Engineer: The target is a phage tail assembly chaperone-like domain-containing protein from Pseudoalteromonas: MLIDFEYNGKKYMHFDTEQEWPEFTAEQKEQIIDLALFADIRAKRNRLLAESDYTQMPDSDLSDSEKLAWVAYRKELRMLPQNYTAATDVIWPISPFDAANK

The starting nanobody, numbered sequentially along its chain, is: QVQLQESGGGLVQAGGSLRLSCAASGSSISNYWAGWYRQAPGKEREFVAGITINLIEVYADSVKGRFTISRDNAKNTVYLQMNSLKPEDTAVYYCAVGDGRRGAVALLYEKFYDYWGQGTQVTVSS

Co-folded model of the target and the binder:
């Protein structure tokens, strides 16, 4: 995976996470990668919230049970980055659409 | 294998309170999501409240603000505090647990729960 990041005010471009980084210790590399992965998690979380905003509209055709399912899903999404200490451990919740169809 | 036993039900006046307990045995439920369901005579069983291992709480609209779900993993027990009880809360209350890896939405569907208690009767009179 290629990542871009800033460290101590300097920008670094196209660093390959699968290669050694002589500019950084192993601990520094791990921290930089974890921060980049959490940024991706927050971006995906924000996209899933935006894509489900329509379920919160007062004039939606959703039943009361469907509305509750979307509220539960969105509540979990909002808290998801806080519930994990490592980005690689994140388990994404299924949507109400997928729960109903399985 | 987990076995669940509800307790704390009974007869109570409208406006009163009850605390239901769901004691688990056989295995720890600390990695399980837990829910409370209820069934009134002649009606389908319905979701009341649920709680994830990360302590995300979900409530049916009919009980929100009146009921509180909680868990005590050290006692291997799930609770439902029921305040401001109404006659329409009269039902058999069931606790249930599942491994819940599918997210908080799974609390709302009976198919995701692996173990169920036998139920405790709650009767609210005026």

Analyst: All structures and binding effects here are computational predictions, not experimental measurements.

Engineer: What happens with Tyr59 to Phe in the binder's CDR2 and Phe112 to Thr in CDR3?

Analyst: The calculation strongly disfavors them. Originally, Tyr59 only grazes target Leu68, and Phe112 grazes target Ile94 and Ala99. The variant has no reliable pose, and such faint contacts don't explain why. The starting design remains the reference.

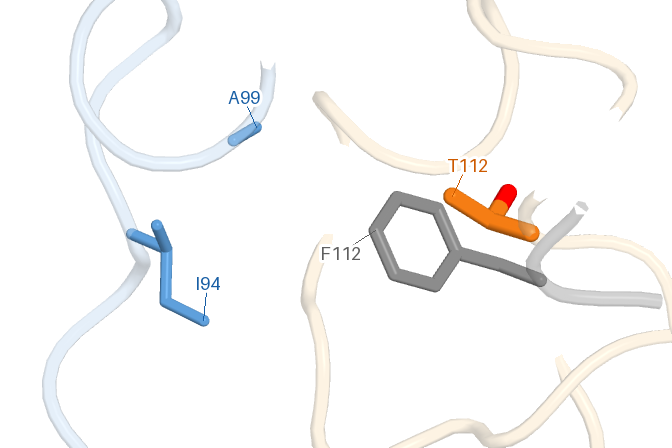
Phe112 to Thr near Ile94 and Ala99, with the old side chain gray, the new one orange and target residues blue. In every panel, a dashed line is a polar contact in that particular model; a bond that most other predictions lack is treated as absent in the text.

Engineer: And Glu57 to Gln in CDR2, with Tyr109 to Arg in CDR3?

Analyst: The predicted effect is strongly negative. In the reference, Glu57's backbone hydrogen-bonds to target Lys75, and Tyr109 rests against target Ala99. The variant cannot be placed confidently. A charged arginine may suit that small nonpolar surface poorly, though the edits aren't separated.

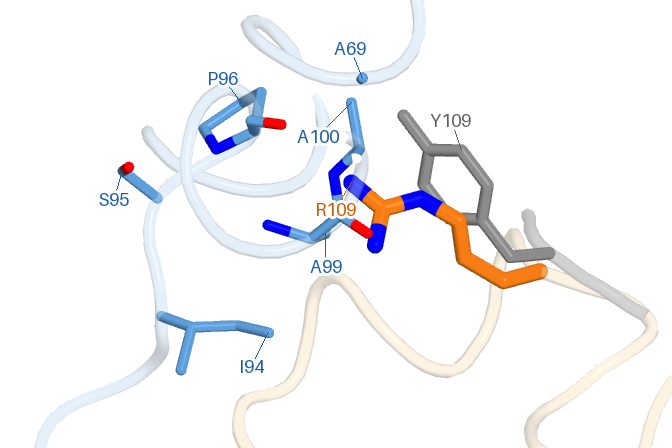
Tyr109 to Arg, laid onto the earlier pose, near target Ala69, Pro96, Ala99 and Ala100.

Engineer: What about Tyr109 to Phe with Lys111 to Gln, also in CDR3?

Analyst: That is predicted to diminish binding, and the pose is uncertain. Lys111 hydrogen-bonds to the backbone of target Ala99 and Lys102, which the shorter, neutral glutamine might struggle to reach. Phenylalanine keeps Tyr109's ring but lacks its hydroxyl.

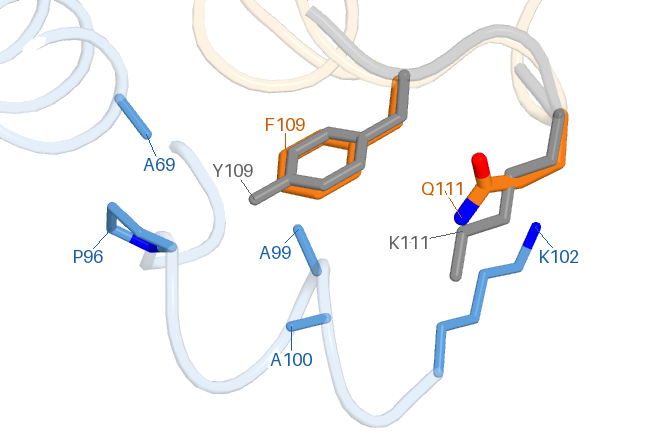
Tyr109 to Phe and Lys111 to Gln near target Ala99, Ala100 and Lys102.

Engineer: Suppose Tyr109 to Phe comes with Thr52 to Ser in CDR2.

Analyst: This variant is disfavored by the calculation too, again without a dependable pose. Thr52 has no stable target contact to lose. Sharing Phe109 with the previous variant suggests that the hydroxyl matters, but neither isolates it.

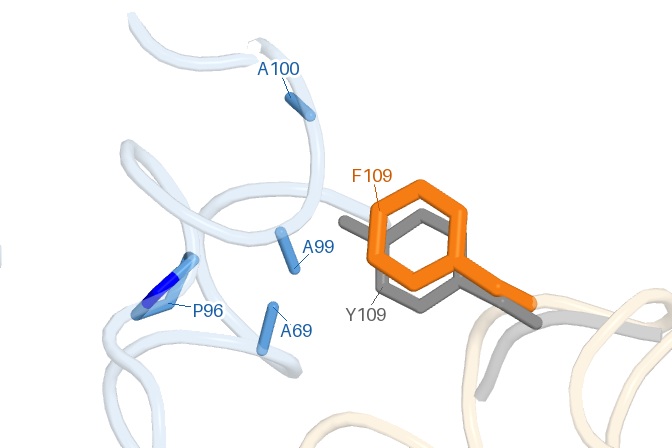
Tyr109 to Phe near target Ala69, Pro96, Ala99 and Ala100.

Engineer: How do Asn54 to Leu in CDR2 and Leu108 to Val in CDR3 fare?

Analyst: Their predicted effect is negative. Leu54 still meets target Asn83, and Val108 still meets target Leu68 and Ala69. Elsewhere, binder Arg102 loses its backbone hydrogen bond with target Ile94, Val105 leaves target Tyr73, and Tyr109 trades target Ala99 for Ala69. Leucine may be a poor partner for the polar Asn83.

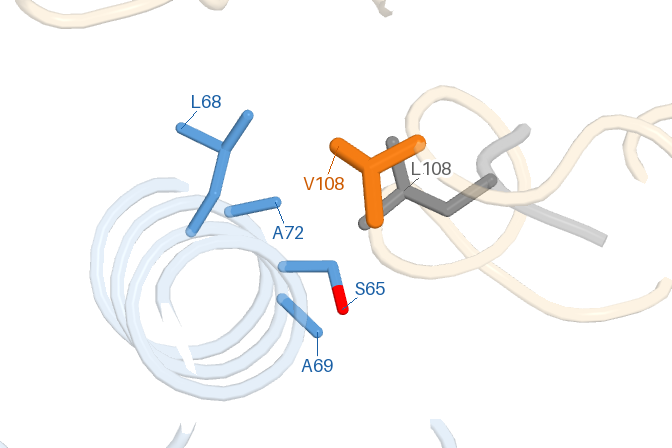
Leu108 to Val near target Ser65, Leu68, Ala69 and Ala72.

Engineer: Next, Tyr59 to Arg with Arg102 to Pro in CDR3?

Analyst: The calculation disfavors the pair. Arg59 brushes target Leu68 as tyrosine did, and Pro102 keeps both the packing and the backbone hydrogen bond with target Ile94. However, Tyr109 and Lys111 lose their contacts with target Ala99, perhaps because proline constrains the loop.

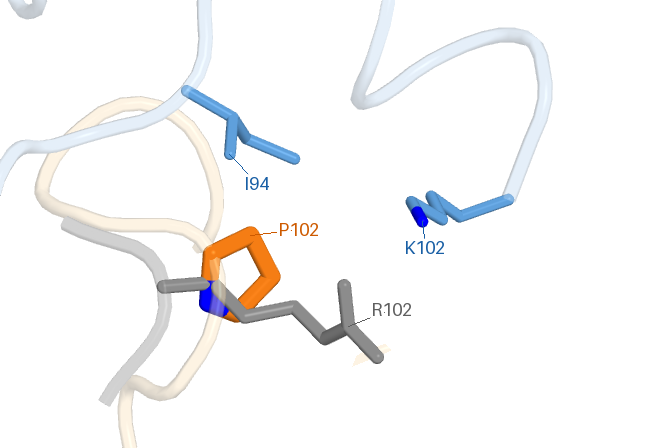
Arg102 to Pro near target Ile94 and Lys102.

Engineer: What of Ile56 to Pro in CDR2 and Gly103 to Leu in CDR3?

Analyst: They are predicted to diminish binding sharply, leaving no trustworthy pose. Ile56 normally lies against target Lys75 and Glu76, while Gly103 skims target Glu76 and Pro93. Proline could distort CDR2, or leucine could crowd a turn that needs glycine's flexibility.

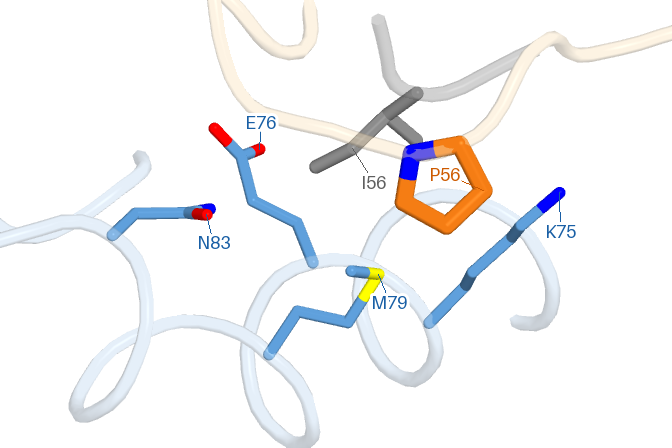
Ile56 to Pro, laid onto the earlier pose, near target Lys75, Glu76, Met79 and Asn83.

Engineer: And Glu57 to Met with Val105 to Pro in CDR3?

Analyst: The predicted effect is negative. Met57 preserves the backbone bond to target Lys75. Pro105 keeps valine's contacts with target Tyr73 and Pro96 but swaps Ala69 for Ile94, and binder Tyr109 gains target Ala100. Both variants that remove Glu57 rank lower, so its charge near Lys75 might help, though the contacts don't show this.

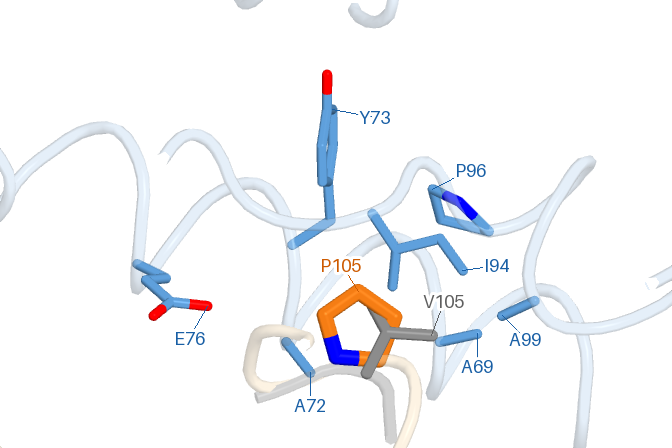
Val105 to Pro near target Ala69, Tyr73, Ile94 and Pro96.

Engineer: How about Ile56 to Ala with Tyr109 to Trp?

Analyst: Predicted binding is essentially unchanged, so the reference stays. The smaller Ala56 keeps target Lys75 but loses Glu76, while the larger Trp109 covers target Ala100 as well as Ala99. The pose shifts: binder Thr52 and Asn54 engage Glu76 in place of Ala104, and Arg102 loses its backbone bond with target Ile94. Gains and losses seem to cancel.

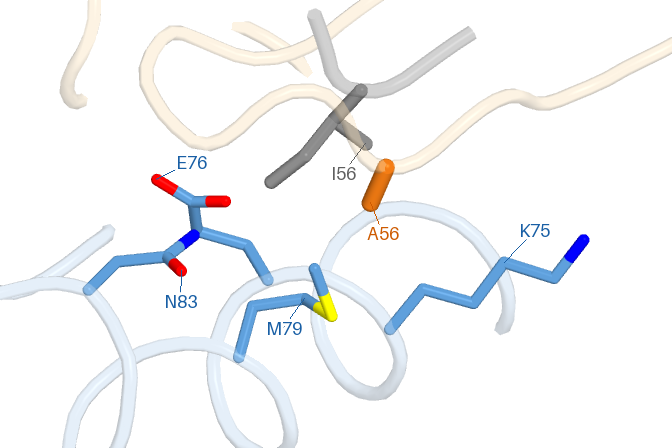
Ile56 to Ala near target Lys75, Glu76, Met79 and Asn83.

Engineer: What do Asn54 to Gln and Val58 to Ile, both in CDR2, do?

Analyst: They are predicted to boost binding, and this variant becomes the reference. The partners stay the same: target Asn83 for Gln54, and target Leu68 and Ala72 for Ile58. Each side chain gains one carbon while keeping its character, which plausibly gives a closer fit to the target's helices.

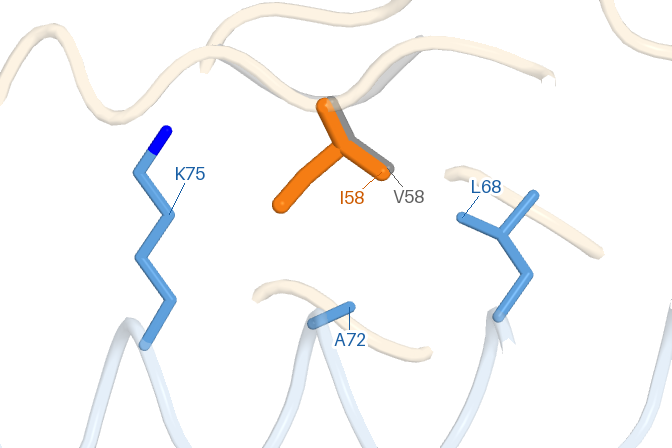
Val58 to Ile near target Leu68, Ala72 and Lys75.

Engineer: From there, Asp99 to Arg and Arg101 to Leu in CDR3?

Analyst: The calculation favors them, and both carry forward into a new reference. Binder position 99 makes no lasting target contact either way. Arg101 only grazed target Ile91, whereas Leu101 nestles against target Ile94 and Lys102. Binder Gln54 also gains a hydrogen bond to target Tyr84, Arg102 reaches target Ile91, and Phe112 meets target Lys102. Nonpolar packing and one less positive charge beside that lysine may help, but Arg99 could contribute indirectly.

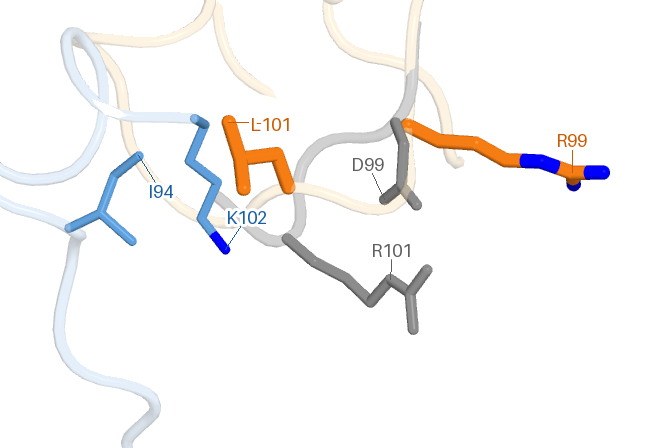
Arg101 to Leu and Asp99 to Arg, with target Ile94 and Lys102.

Engineer: What about Ile58 to Phe with Gly103 to Asp?

Analyst: The predicted effect is strongly negative, with no credible pose. A ring may be too bulky where Ile58 meets target Leu68 and Ala72, and aspartate puts negative charge near target Glu76. Both variants replacing Gly103 fall steeply, hinting that there is little room there.

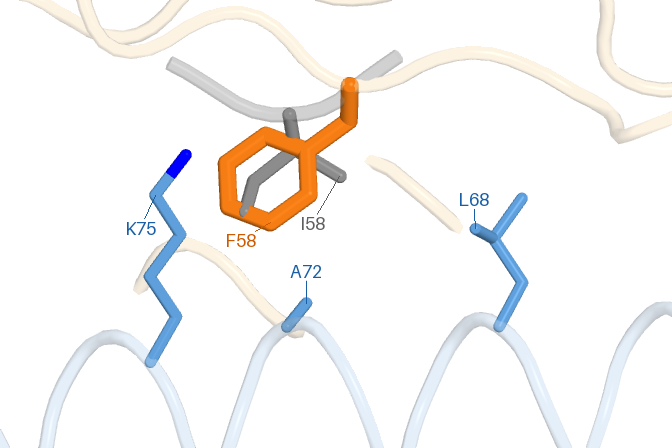
Ile58 to Phe near target Leu68, Ala72 and Lys75.

Engineer: And Ile58 to Val with Leu101 to Phe?

Analyst: This is disfavored by the calculation. Val58 still touches target Leu68 and Ala72, and Phe101 adds target Ala99 to Ile94 and Lys102, so lost partners don't explain it. Valine may fill the space less well, or the rigid ring may fit awkwardly.

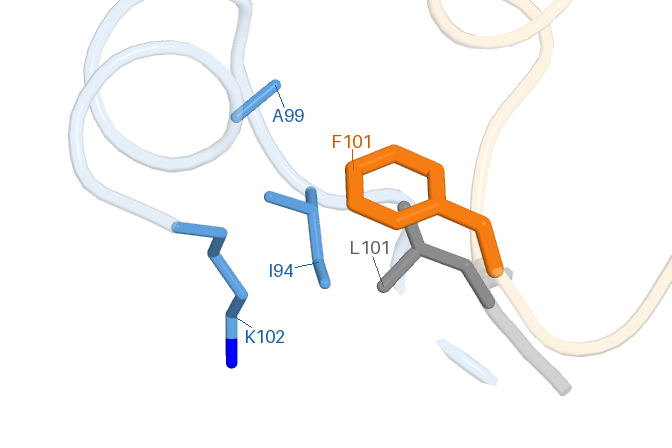
Leu101 to Phe near target Ile94, Ala99 and Lys102.

Engineer: How does Gln54 to His with Leu101 to Asp compare?

Analyst: The predicted effect is about neutral, and the reference is retained. His54 lies against target Asn83 and Tyr84 without glutamine's hydrogen bond. Asp101 leaves target Ile94 and Lys102 for Ile91, but binder Arg102 moves from Ile91 to Ile94, and Lys111 regains target Ala99 and Lys102. Binder Ile56 loses target Met79, and Phe112 loses target Lys102. The neighbors appear to compensate, so position 101 need not be hydrophobic.

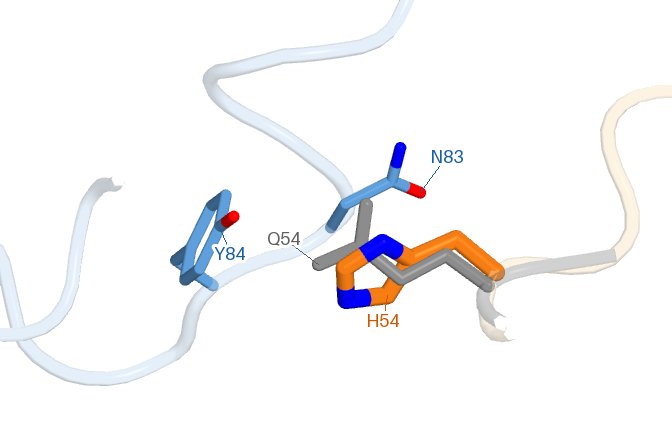
Gln54 to His near target Asn83 and Tyr84.

Engineer: What happens with Leu108 to Val and Tyr109 to Arg?

Analyst: The calculation heavily disfavors them and settles on no convincing pose. In the reference, Leu108 sits on target Leu68 and Ala69, while Tyr109 lightly brushes target Ala69, Pro96, Ala99 and Ala100. This second steep drop with Arg109 suggests that this nonpolar patch resists a positive charge.

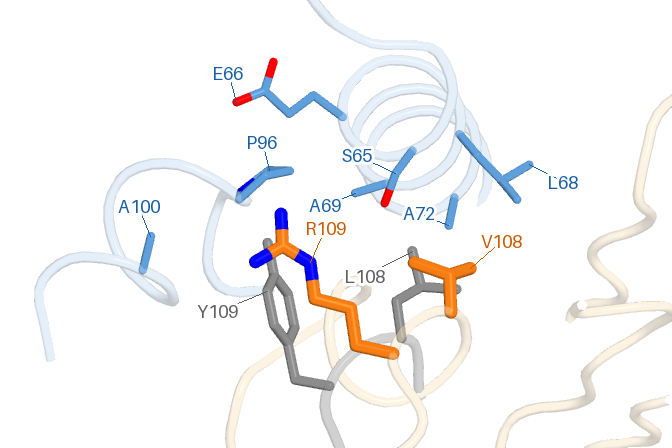
Leu108 to Val and Tyr109 to Arg near target Leu68, Ala69, Pro96 and Ala100.

Engineer: And Trp33 to Phe in CDR1, with Leu108 to Val?

Analyst: The predicted effect is positive, making this the reference. Neither residue at 33 steadily touches the target, and Val108 keeps target Leu68 and Ala69. Binder Leu101 gains target Ala99 and Tyr109 settles on Ala69, while Val105 leaves Ala69 and Arg102 loses its backbone bond with target Ile94. The smaller side chains may let CDR3 reseat. Val108 also appears in two disfavored variants, so its effect seems to depend on the accompanying edits.

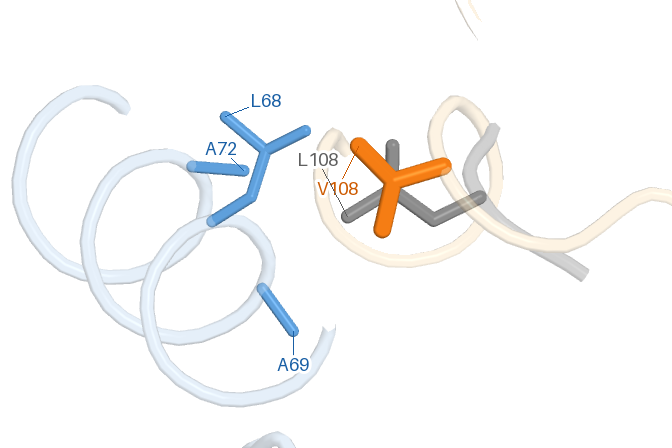
Leu108 to Val near target Leu68, Ala69 and Ala72.

Engineer: Which design is best overall?

Analyst: That last variant, which carries Phe33, Gln54, Ile58, Arg99, Leu101 and Val108: QVQLQESGGGLVQAGGSLRLSCAASGSSISNYFAGWYRQAPGKEREFVAGITIQLIEIYADSVKGRFTISRDNAKNTVYLQMNSLKPEDTAVYYCAVGRGLRGAVALVYEKFYDYWGQGTQVTVSS

It is predicted to bind far better than the start, with moderate confidence in the modelled interface.

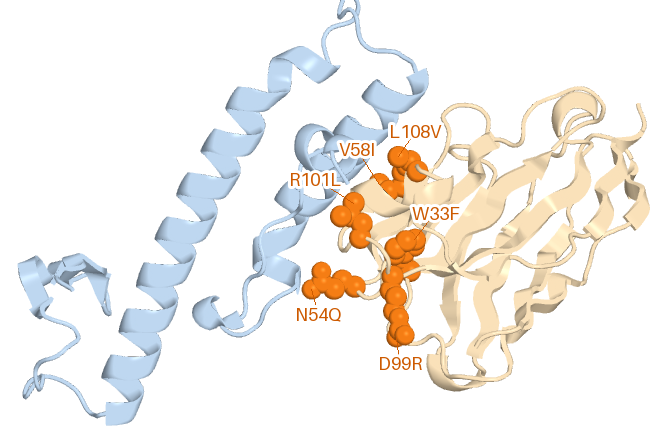
The final complex, with the target pale blue, the binder pale orange and changed side chains as orange spheres.

Engineer: So what does this target want from a binder?

Analyst: The predictions favor moderately sized nonpolar side chains along its helical face: binder Ile58 and Val108, with framework Phe47, around target Leu68, Ala69 and Ala72; Ile56 against target Lys75, Glu76 and Met79; and Val105 against target Tyr73 and Pro96. A polar glutamine or histidine at binder 54 suits target Asn83 and Tyr84. The backbones of binder Glu57 and Ala104 supply hydrogen bonds to target Lys75 and Glu76.

Along the target's C-terminal stretch, they favor Leu101 against target Ile94, Ala99 and Lys102, although aspartate appears tolerable. Binder Arg102 lies on target Ile91 and Ile94 and bonds to Trp92's backbone, while Lys111 and Phe112 hold target Lys102. Binder 109 seems to prefer tyrosine or tryptophan.

Since every edit comes paired, the cautions are inferences: avoid arginine or phenylalanine at binder 109, a ring at 58, proline at 56, 102 or 105, and replacing Glu57 or Gly103.